The target is Surface-adhesin protein E-like domain-containing protein, from Brevundimonas.

Target sequence: MLAILLAAALQTTAPQPDDHDLVLSSVGRFAVFADRTSLERDGEMVTIRALQVVEPGFEAGGRAYAGGWSNWRFDCAARTGDRLDFASLAEDGTEGPATPDSTPPAPVSPGGDMGDLFDIACAGARSEAETVTSVTAAVSRGRALLAELDGPGPTD

Starting minibinder: SALRRIERLLLELDEEDPNVAIGTIFYFVQTYDEGRPPDFDDEEVMRELLERIERRLAEFRAAQAQ

The two are predicted to dock like this:
């Protein structure tokens, strides 16, 4: 009975790393996925993590990266956004240390990456929105979308 | 592309911690034109963008040092 209780506790306390609910938010410089499993509400304030996926070959400090996690707090009444922290996502799947961001809250204009993310956080994603269930799937799908755009990203 | 050149410049300005540099770039690009890329073929737009990036990076570094 004790072993069953310990296993149940481990299974119910938090989502597993590859058990996400990542909804495609926008595609431009980044393919942006909003992680709805991270969504928390407190009145008009909503926090949510967003995964920004970059193309293959993005390097910094001699290391390749797949993207990064931005943790956002939105004021849904005032329409402002505040990035609380950022953690890089290395090509090998390693998440870097979360770096706090003390930049003050700023207005979120309609449209664009910030507007799309705000709408998902504050109003919810459309029922037809594309979703993936793992970070690996988000990176793979995001990179395919970035390649289709022939967008402002790095050129080979 | 012009955006790639800007990103490389920002990474060079903050060599000590790649995680901070990447986070600064991702914040700036996501928030600068509210997710829409500027006209990177316009020489005046490019100069103005680079100046804004350098200013925001200096502000970000000053805030982190406090």
């Amino acid at each position: 009975m004790l072993a069953i209780l310990l296993a149940a506790a481990l299974q119910t306390t938090a989502p597993q790393p590859d058990d996400h609910d990542l909804v495609l938010s926008s595609v431009g410089r980044f393919a942006v996925f909003a992680d709805r499993t991270s969504l928390e509400r407190d009145g008009e304030m909503v926090t949510i993590r967003a995964l920004q996926v970059v193309e293959p070959g993005f390097e910094a400090g001699g290391r390749a990266y797949a993207g990064g996690w931005s943790n956002w707090r939105f004021d849904c009444a005032a329409r402002t956004g505040d990035r609380l922290d950022f953690a890089s996502l290395a090509e090998d799947g390693t998440e870097g240390p979360a770096t706090p961001d003390s930049t003050p809250p700023a207005p979120v204009s309609p449209g664009g990456d910030m507007g799309d993310l705000f709408d998902i956080a504050c109003a919810g994603a459309r029922s037809e929105a594309e979703t993936v269930t793992s970070v690996t799937a988000a990176v793979s799908r995001g990179r395919a979308l970035l390649a289709e755009l022939d967008g402002p990203g790095p050129t080979d | 592309s012009a955006l790639r050149r800007i990103e490389r410049l920002l990474l060079e300005l903050d060599e000590e911690d790649p995680n901070v540099a990447i986070g600064t770039i991702f914040y700036f690009v996501q928030t600068y034109d509210e997710g829409r890329p500027p006209d990177f073929d316009d020489e005046e737009v490019m100069r103005e963008l680079l100046e804004r990036i350098e200013r925001r990076l200096a502000e970000f570094r000053a805030a982190q040092a406090q």

All structures and binding effects described here are predicted by computation; none has been measured.

Q: What does F26D do to the starting binder?

A: The mutant is predicted to bind much more weakly. In the binder's second helix, F26 nestles among target F30, Q52, V54, F58, G67 and F86. With aspartate, the binder cannot be placed reliably, probably because a small, charged side chain is a poor substitute for a ring in this largely nonpolar pocket.

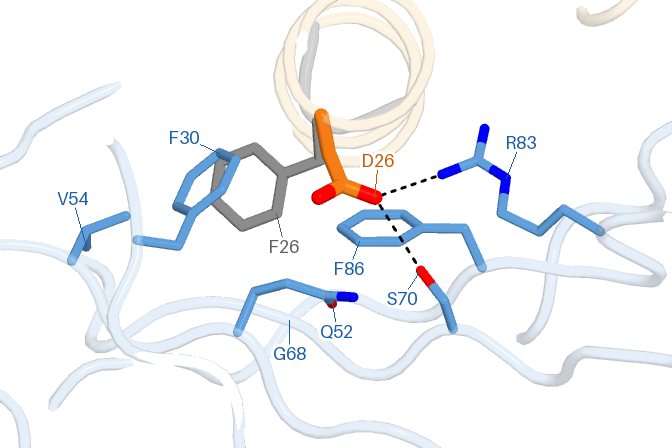
F26D by target F30, Q52, V54 and F86, with the old side chain gray, the new one orange and target residues blue. Each close-up shows one of several predicted models, with close polar atoms joined by dashes; the text follows the consensus of the predictions, so the two can differ.

Q: How do L11Y and Q30R fare together?

A: Predicted binding is weaker. L11, in the first helix, rests against target A60, while Q30, in the second, hydrogen-bonds to target Q52 and lies against M114. Both replacements are bulkier and may crowd these spots, but the mutant's pose is too uncertain to tell.

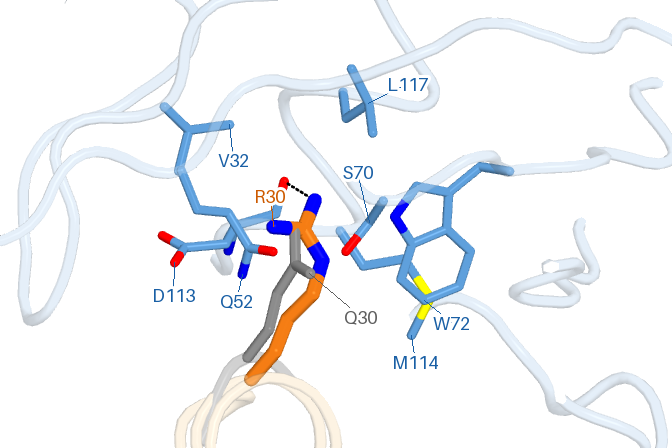
Q30R near target Q52, W72, D113 and M114.

Q: What about I22Y with V29D?

A: This pair is predicted to bind far more weakly, and no dependable pose emerges. In the second helix, I22 fits among target F58, A60, Y65 and F86, and V29 leans on target R29 and F30. Tyrosine may be too large, or aspartate too polar; either could be responsible.

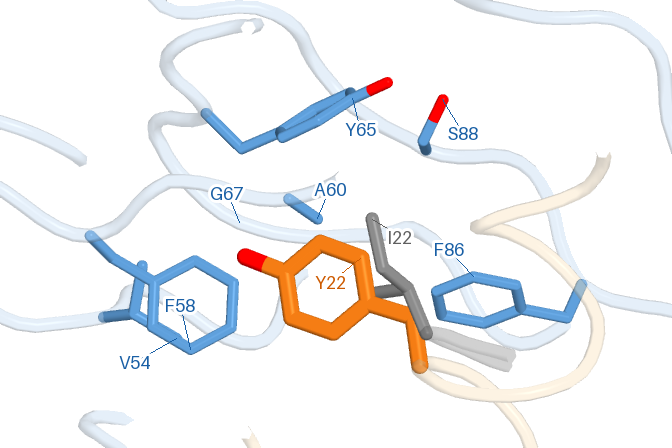
I22Y among target F58, A60, Y65 and F86.

Q: What happens with R36E, in the loop after the second helix?

A: The mutant is predicted to bind more tightly and becomes the running best. Neither side chain makes lasting contact with the target, so any effect of the charge reversal is probably indirect. The first helix trades contacts: binder L10 now meets target F58 and A60, while binder L3 and E7 let go of target R29, and binder L11 leaves A60.

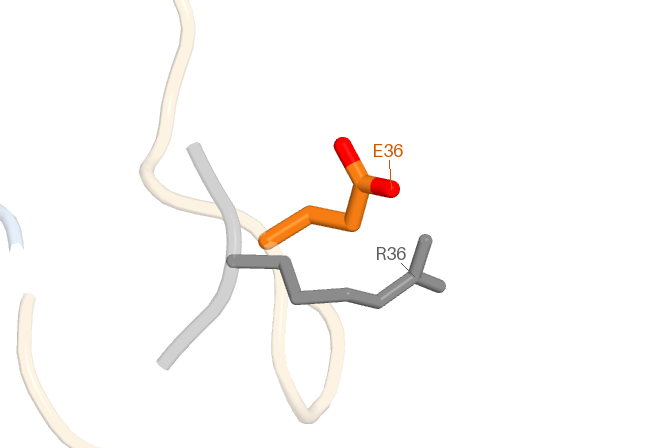
R36E, with no target residue close enough to draw.

Q: With R36E in place, what do Q30D and D42N do?

A: They weaken predicted binding sharply. Binder D30 keeps the hydrogen bond to target Q52, but exchanges contact with M114 for W72 and brings a negative charge near target D113. Repulsion is a plausible cause, though D42N, in a loop out of contact with the target, may contribute.

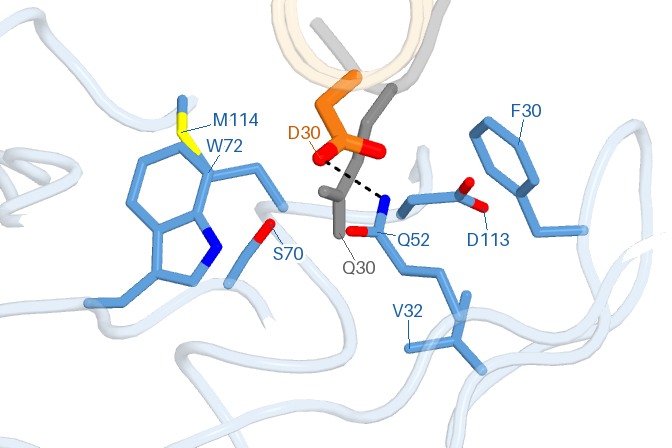
Q30D near target Q52, W72, D113 and M114.

Q: How does F60H, in the third helix, compare?

A: It is predicted to bind more tightly, so the running best now carries R36E and F60H. Both rings only graze target T99, which explains little. Elsewhere, binder N19 gains a hydrogen bond to the backbone of target P97, binder T31 meets target W72, and binder D33 replaces E34 as the partner of target S109.

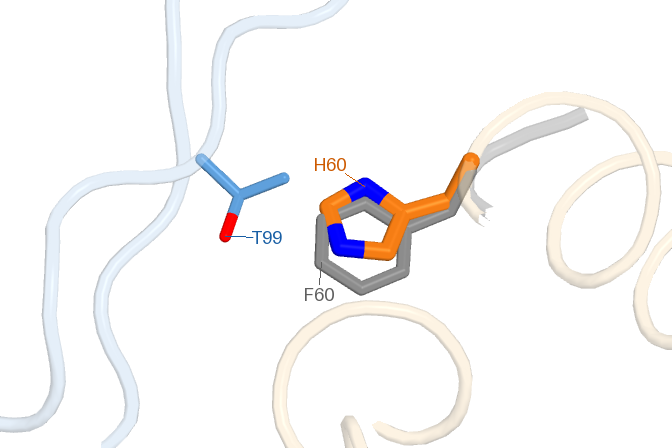
F60H beside target T99.

Q: What comes of E16A and P18L, at the start of the second helix?

A: Predicted binding is about the same, and the edits are not kept. Binder L18 settles against target A60 and G61, where proline only brushed A60 and Y65, and A16 comes just within reach of target P97 and T99. Losses may offset this, including binder I22's contact with target F58 and binder F26's backbone hydrogen bond to target Q52.

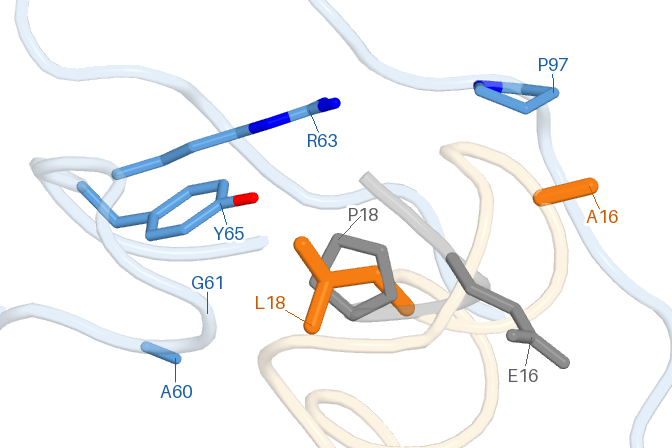
P18L and E16A near target A60, G61, Y65 and P97.

Q: And L10Y combined with V20H?

A: The mutant is predicted to bind much more weakly. Binder L10 lies against target A60 and forms a backbone hydrogen bond with G61, while V20, in the second helix, skims target T99. The pose shifts, and neither new ring holds a contact. Losing the first helix's foothold may matter, but the two effects cannot be separated.

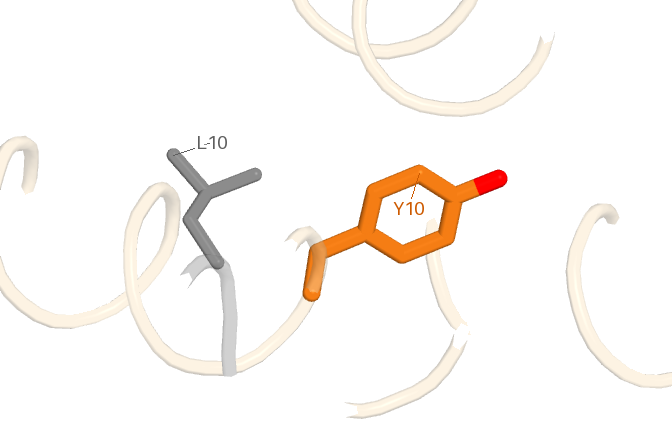
L10Y, with the old binder laid onto the new pose and no target residue close enough to draw.

Q: What does I22L do on its own?

A: Predicted binding falls steeply. Leucine touches the same target residues as isoleucine: F58, A60, Y65 and F86. Yet hydrogen bonds from binder L10, N19 and F26 to target G61, P97 and Q52, respectively, disappear. Leucine branches farther from the backbone and may seat the helix differently, suggesting that shape matters here as well as hydrophobicity.

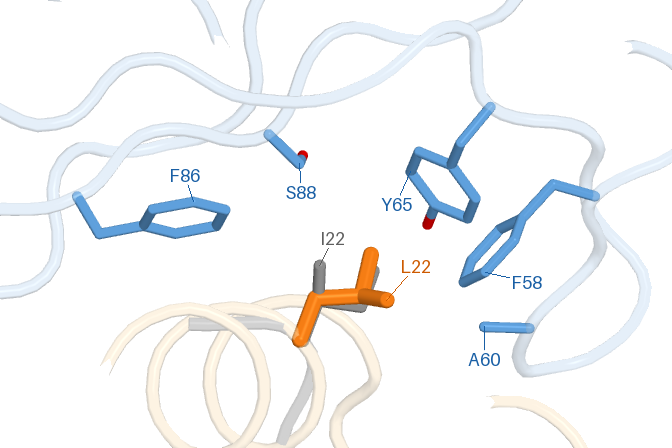
I22L among target F58, A60, Y65 and F86.

Q: How about D14Q, in the loop between the first two helices?

A: The prediction is for far weaker binding. Aspartate only brushes target G61, and glutamine makes no lasting contact. Binder L10 also loses its backbone bond to G61. Aspartate often stabilizes turns, so it may help hold this stretch in shape.

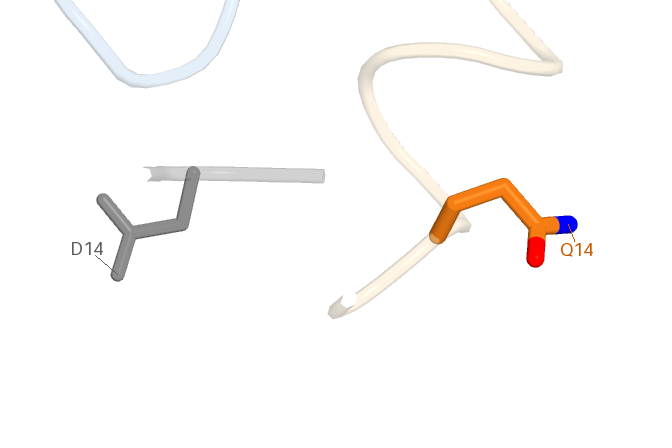
D14Q, with the old binder laid onto the new pose and no target residue close enough to draw.

Q: What is the effect of V29S?

A: This mutant is predicted to bind much more weakly. Valine touches both R29 and F30 of the target; serine reaches only F30, and the pose shifts. Together with the earlier mutant containing V29D, this suggests that the site prefers a nonpolar side chain.

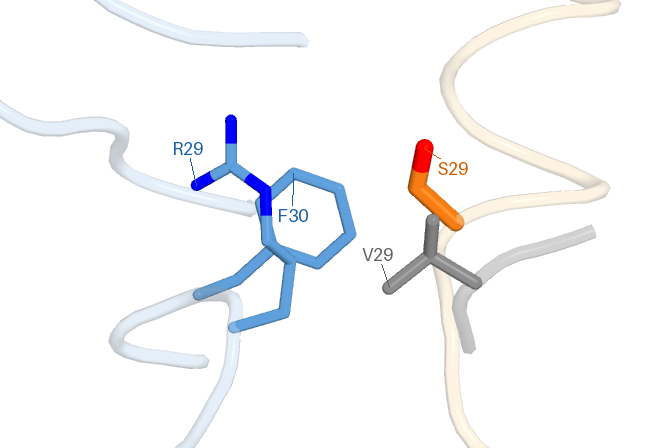
V29S beside target R29 and F30.

Q: How does R56F, in the third helix, turn out?

A: Modelled binding is weaker. Arginine sits at the fringe of target P100 and D101, whereas phenylalanine just reaches T103 in a shifted pose. The ring finds little to bury itself against and may give up a loose attraction to D101.

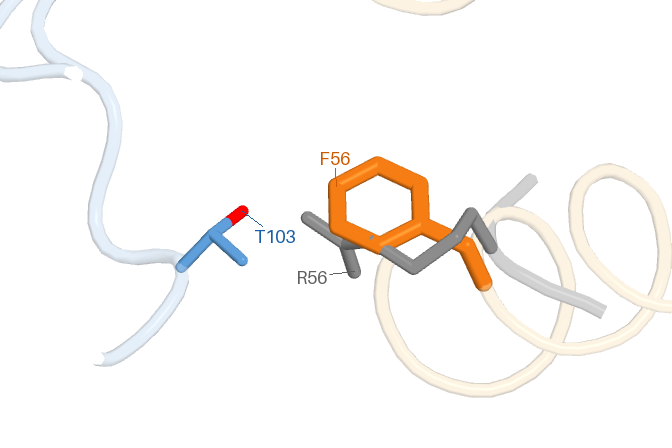
R56F near target T103, with the old binder laid onto the new pose.

Q: What follows from F40W, in the loop before the third helix?

A: The binder is predicted to bind more weakly. F40 rests against target R29, a suitable neighbour because aromatic rings interact well with arginine. Tryptophan loses that contact, perhaps because it fits the loop poorly, and binder L3 and E7 engage R29 instead.

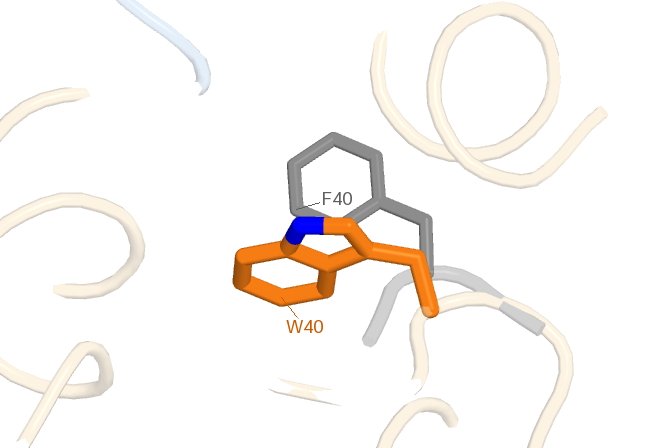
F40W, with the old binder laid onto the new pose and no target residue close enough to draw.

Q: What do G23A and Q30S do together in the second helix?

A: Predicted binding is far weaker. Binder A23 retains glycine's backbone hydrogen bond to target R83 and adds contact with F86 and T99. Binder S30 still bonds to target Q52 but no longer reaches W72 or M114. The pose shifts, so the added methyl may wedge the helix away, or the shorter serine may leave a gap.

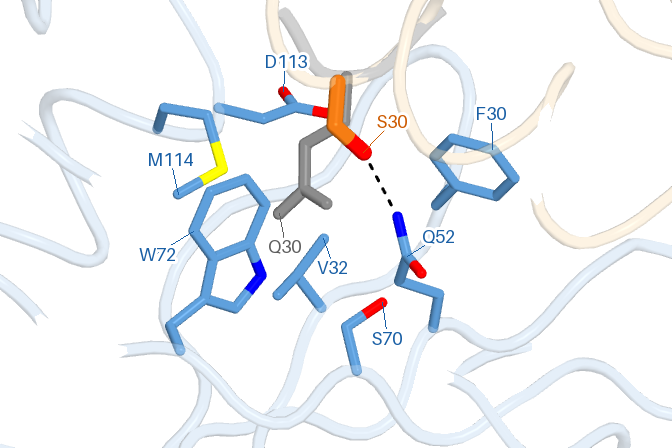
Q30S near target Q52, W72 and M114.

Q: What about F40A?

A: It is predicted to bind much more weakly. Like tryptophan, alanine fails to keep phenylalanine's contact with target R29, and here the pose shifts. With both a larger and a smaller residue doing worse, phenylalanine seems to be a close fit.

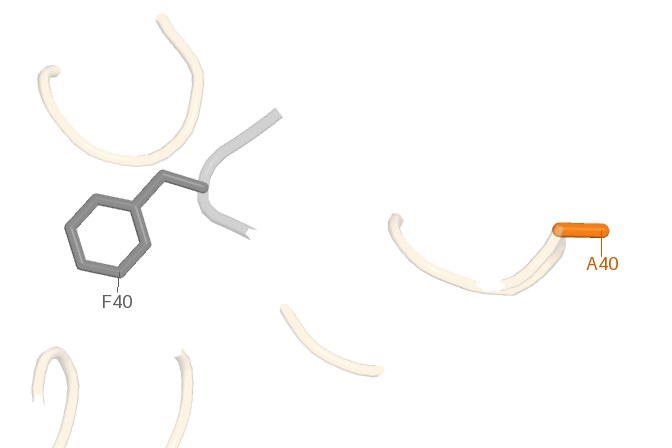
F40A, with the old binder laid onto the new pose and no target residue close enough to draw.

Q: How does the binder respond to D42N with R47E?

A: Its predicted binding weakens greatly. Neither the loop position nor the third-helix position holds a target contact, before or after, so local contacts offer no explanation. D42N has now appeared in two much weaker mutants, but never alone.

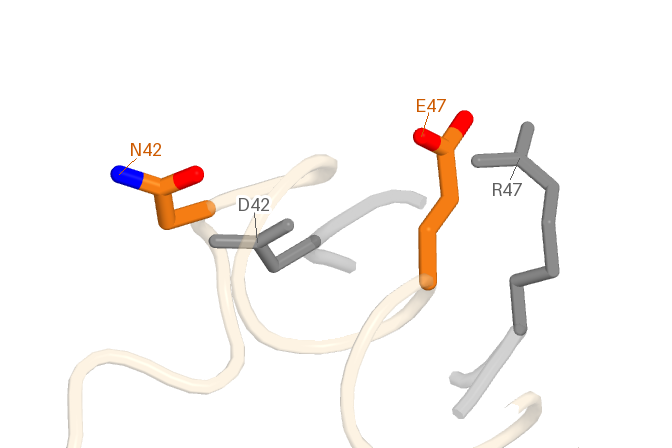
D42N and R47E, with no target residue close enough to draw.

Q: What does L10D do?

A: Binding is predicted to be weaker. Aspartate loses both leucine's contact with target A60 and its backbone bond to G61. The pose shifts, bringing binder L3 against target F30 and V54. As with the mutant containing L10Y, this suggests that leucine helps seat the first helix.

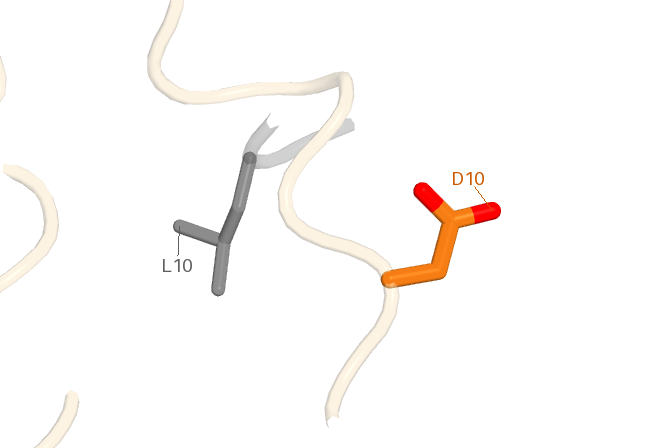
L10D, with the old binder laid onto the new pose and no target residue close enough to draw.

Q: And L13G, in the loop after the first helix?

A: Much weaker binding is predicted. Leucine makes only glancing contact with target G61, and glycine has no steady contact. Binder L10's backbone bond to G61 goes too. Glycine's flexibility may loosen the turn that positions it.

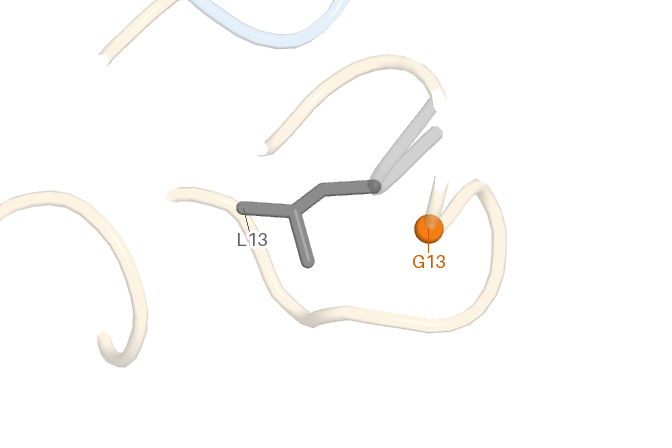
L13G, with the old binder laid onto the new pose and no target residue close enough to draw.

Q: What happens with D17E and M46A, in the second and third helices?

A: The mutant is predicted to bind more tightly and becomes the running best. Neither position has a lasting target contact, before or after. Binder Q30 gains a backbone hydrogen bond with target M114, while binder N19 loses its bond to target P97 and binder T31 leaves target W72. Both new residues favor helices, which may help, but neither can be credited alone.

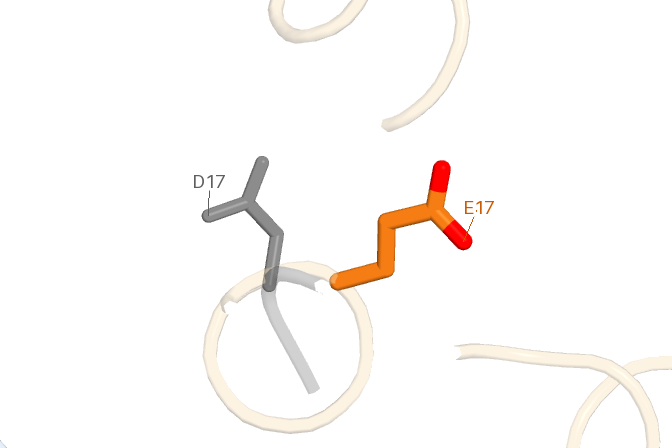
D17E, with no target residue close enough to draw.

The best design overall carries D17E, R36E, M46A and F60H. It has a confidently modelled interface and is predicted to bind far more tightly than the start.

Final sequence: SALRRIERLLLELDEEEPNVAIGTIFYFVQTYDEGEPPDFDDEEVARELLERIERRLAEHRAAQAQ

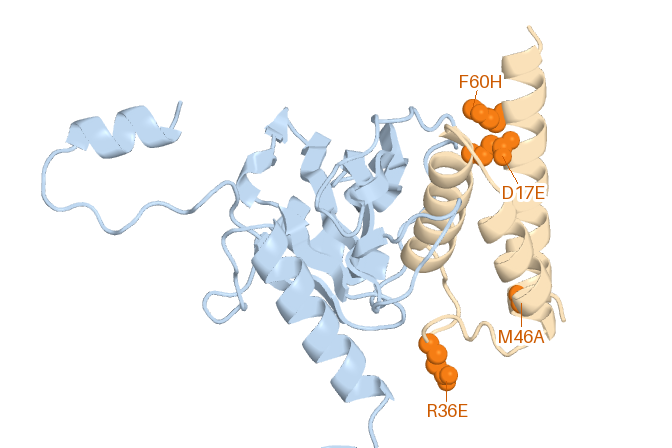
The final complex, with the target pale blue, the binder pale orange and the side chains that differ from the start as orange spheres.

The predictions favor a binder whose second helix carries the interface. They favor an aromatic F26 among target F30, V54 and F86, isoleucine at 22 against target F58, A60, Y65 and F86, and a nonpolar V29 by target R29 and F30. Binder Y27 lies against target W72, R83 and T103, and N19 hydrogen-bonds to target S88, though neither was varied. Glycine at 23 and a neutral Q30 reaching target W72 and M114 look worth keeping, although both were changed only alongside other edits.

Around that helix, the predictions favor binder L10 by target A60 and G61, an unchanged L13 and D14 turn, F40 against target R29, and arginine over phenylalanine at 56. They argue against charge in the nonpolar pocket, against resizing or reshaping well-fitted side chains and, more tentatively, against an acid near target D113. The predicted gains all come from positions with little or no target contact, although other edits at such positions prove costly.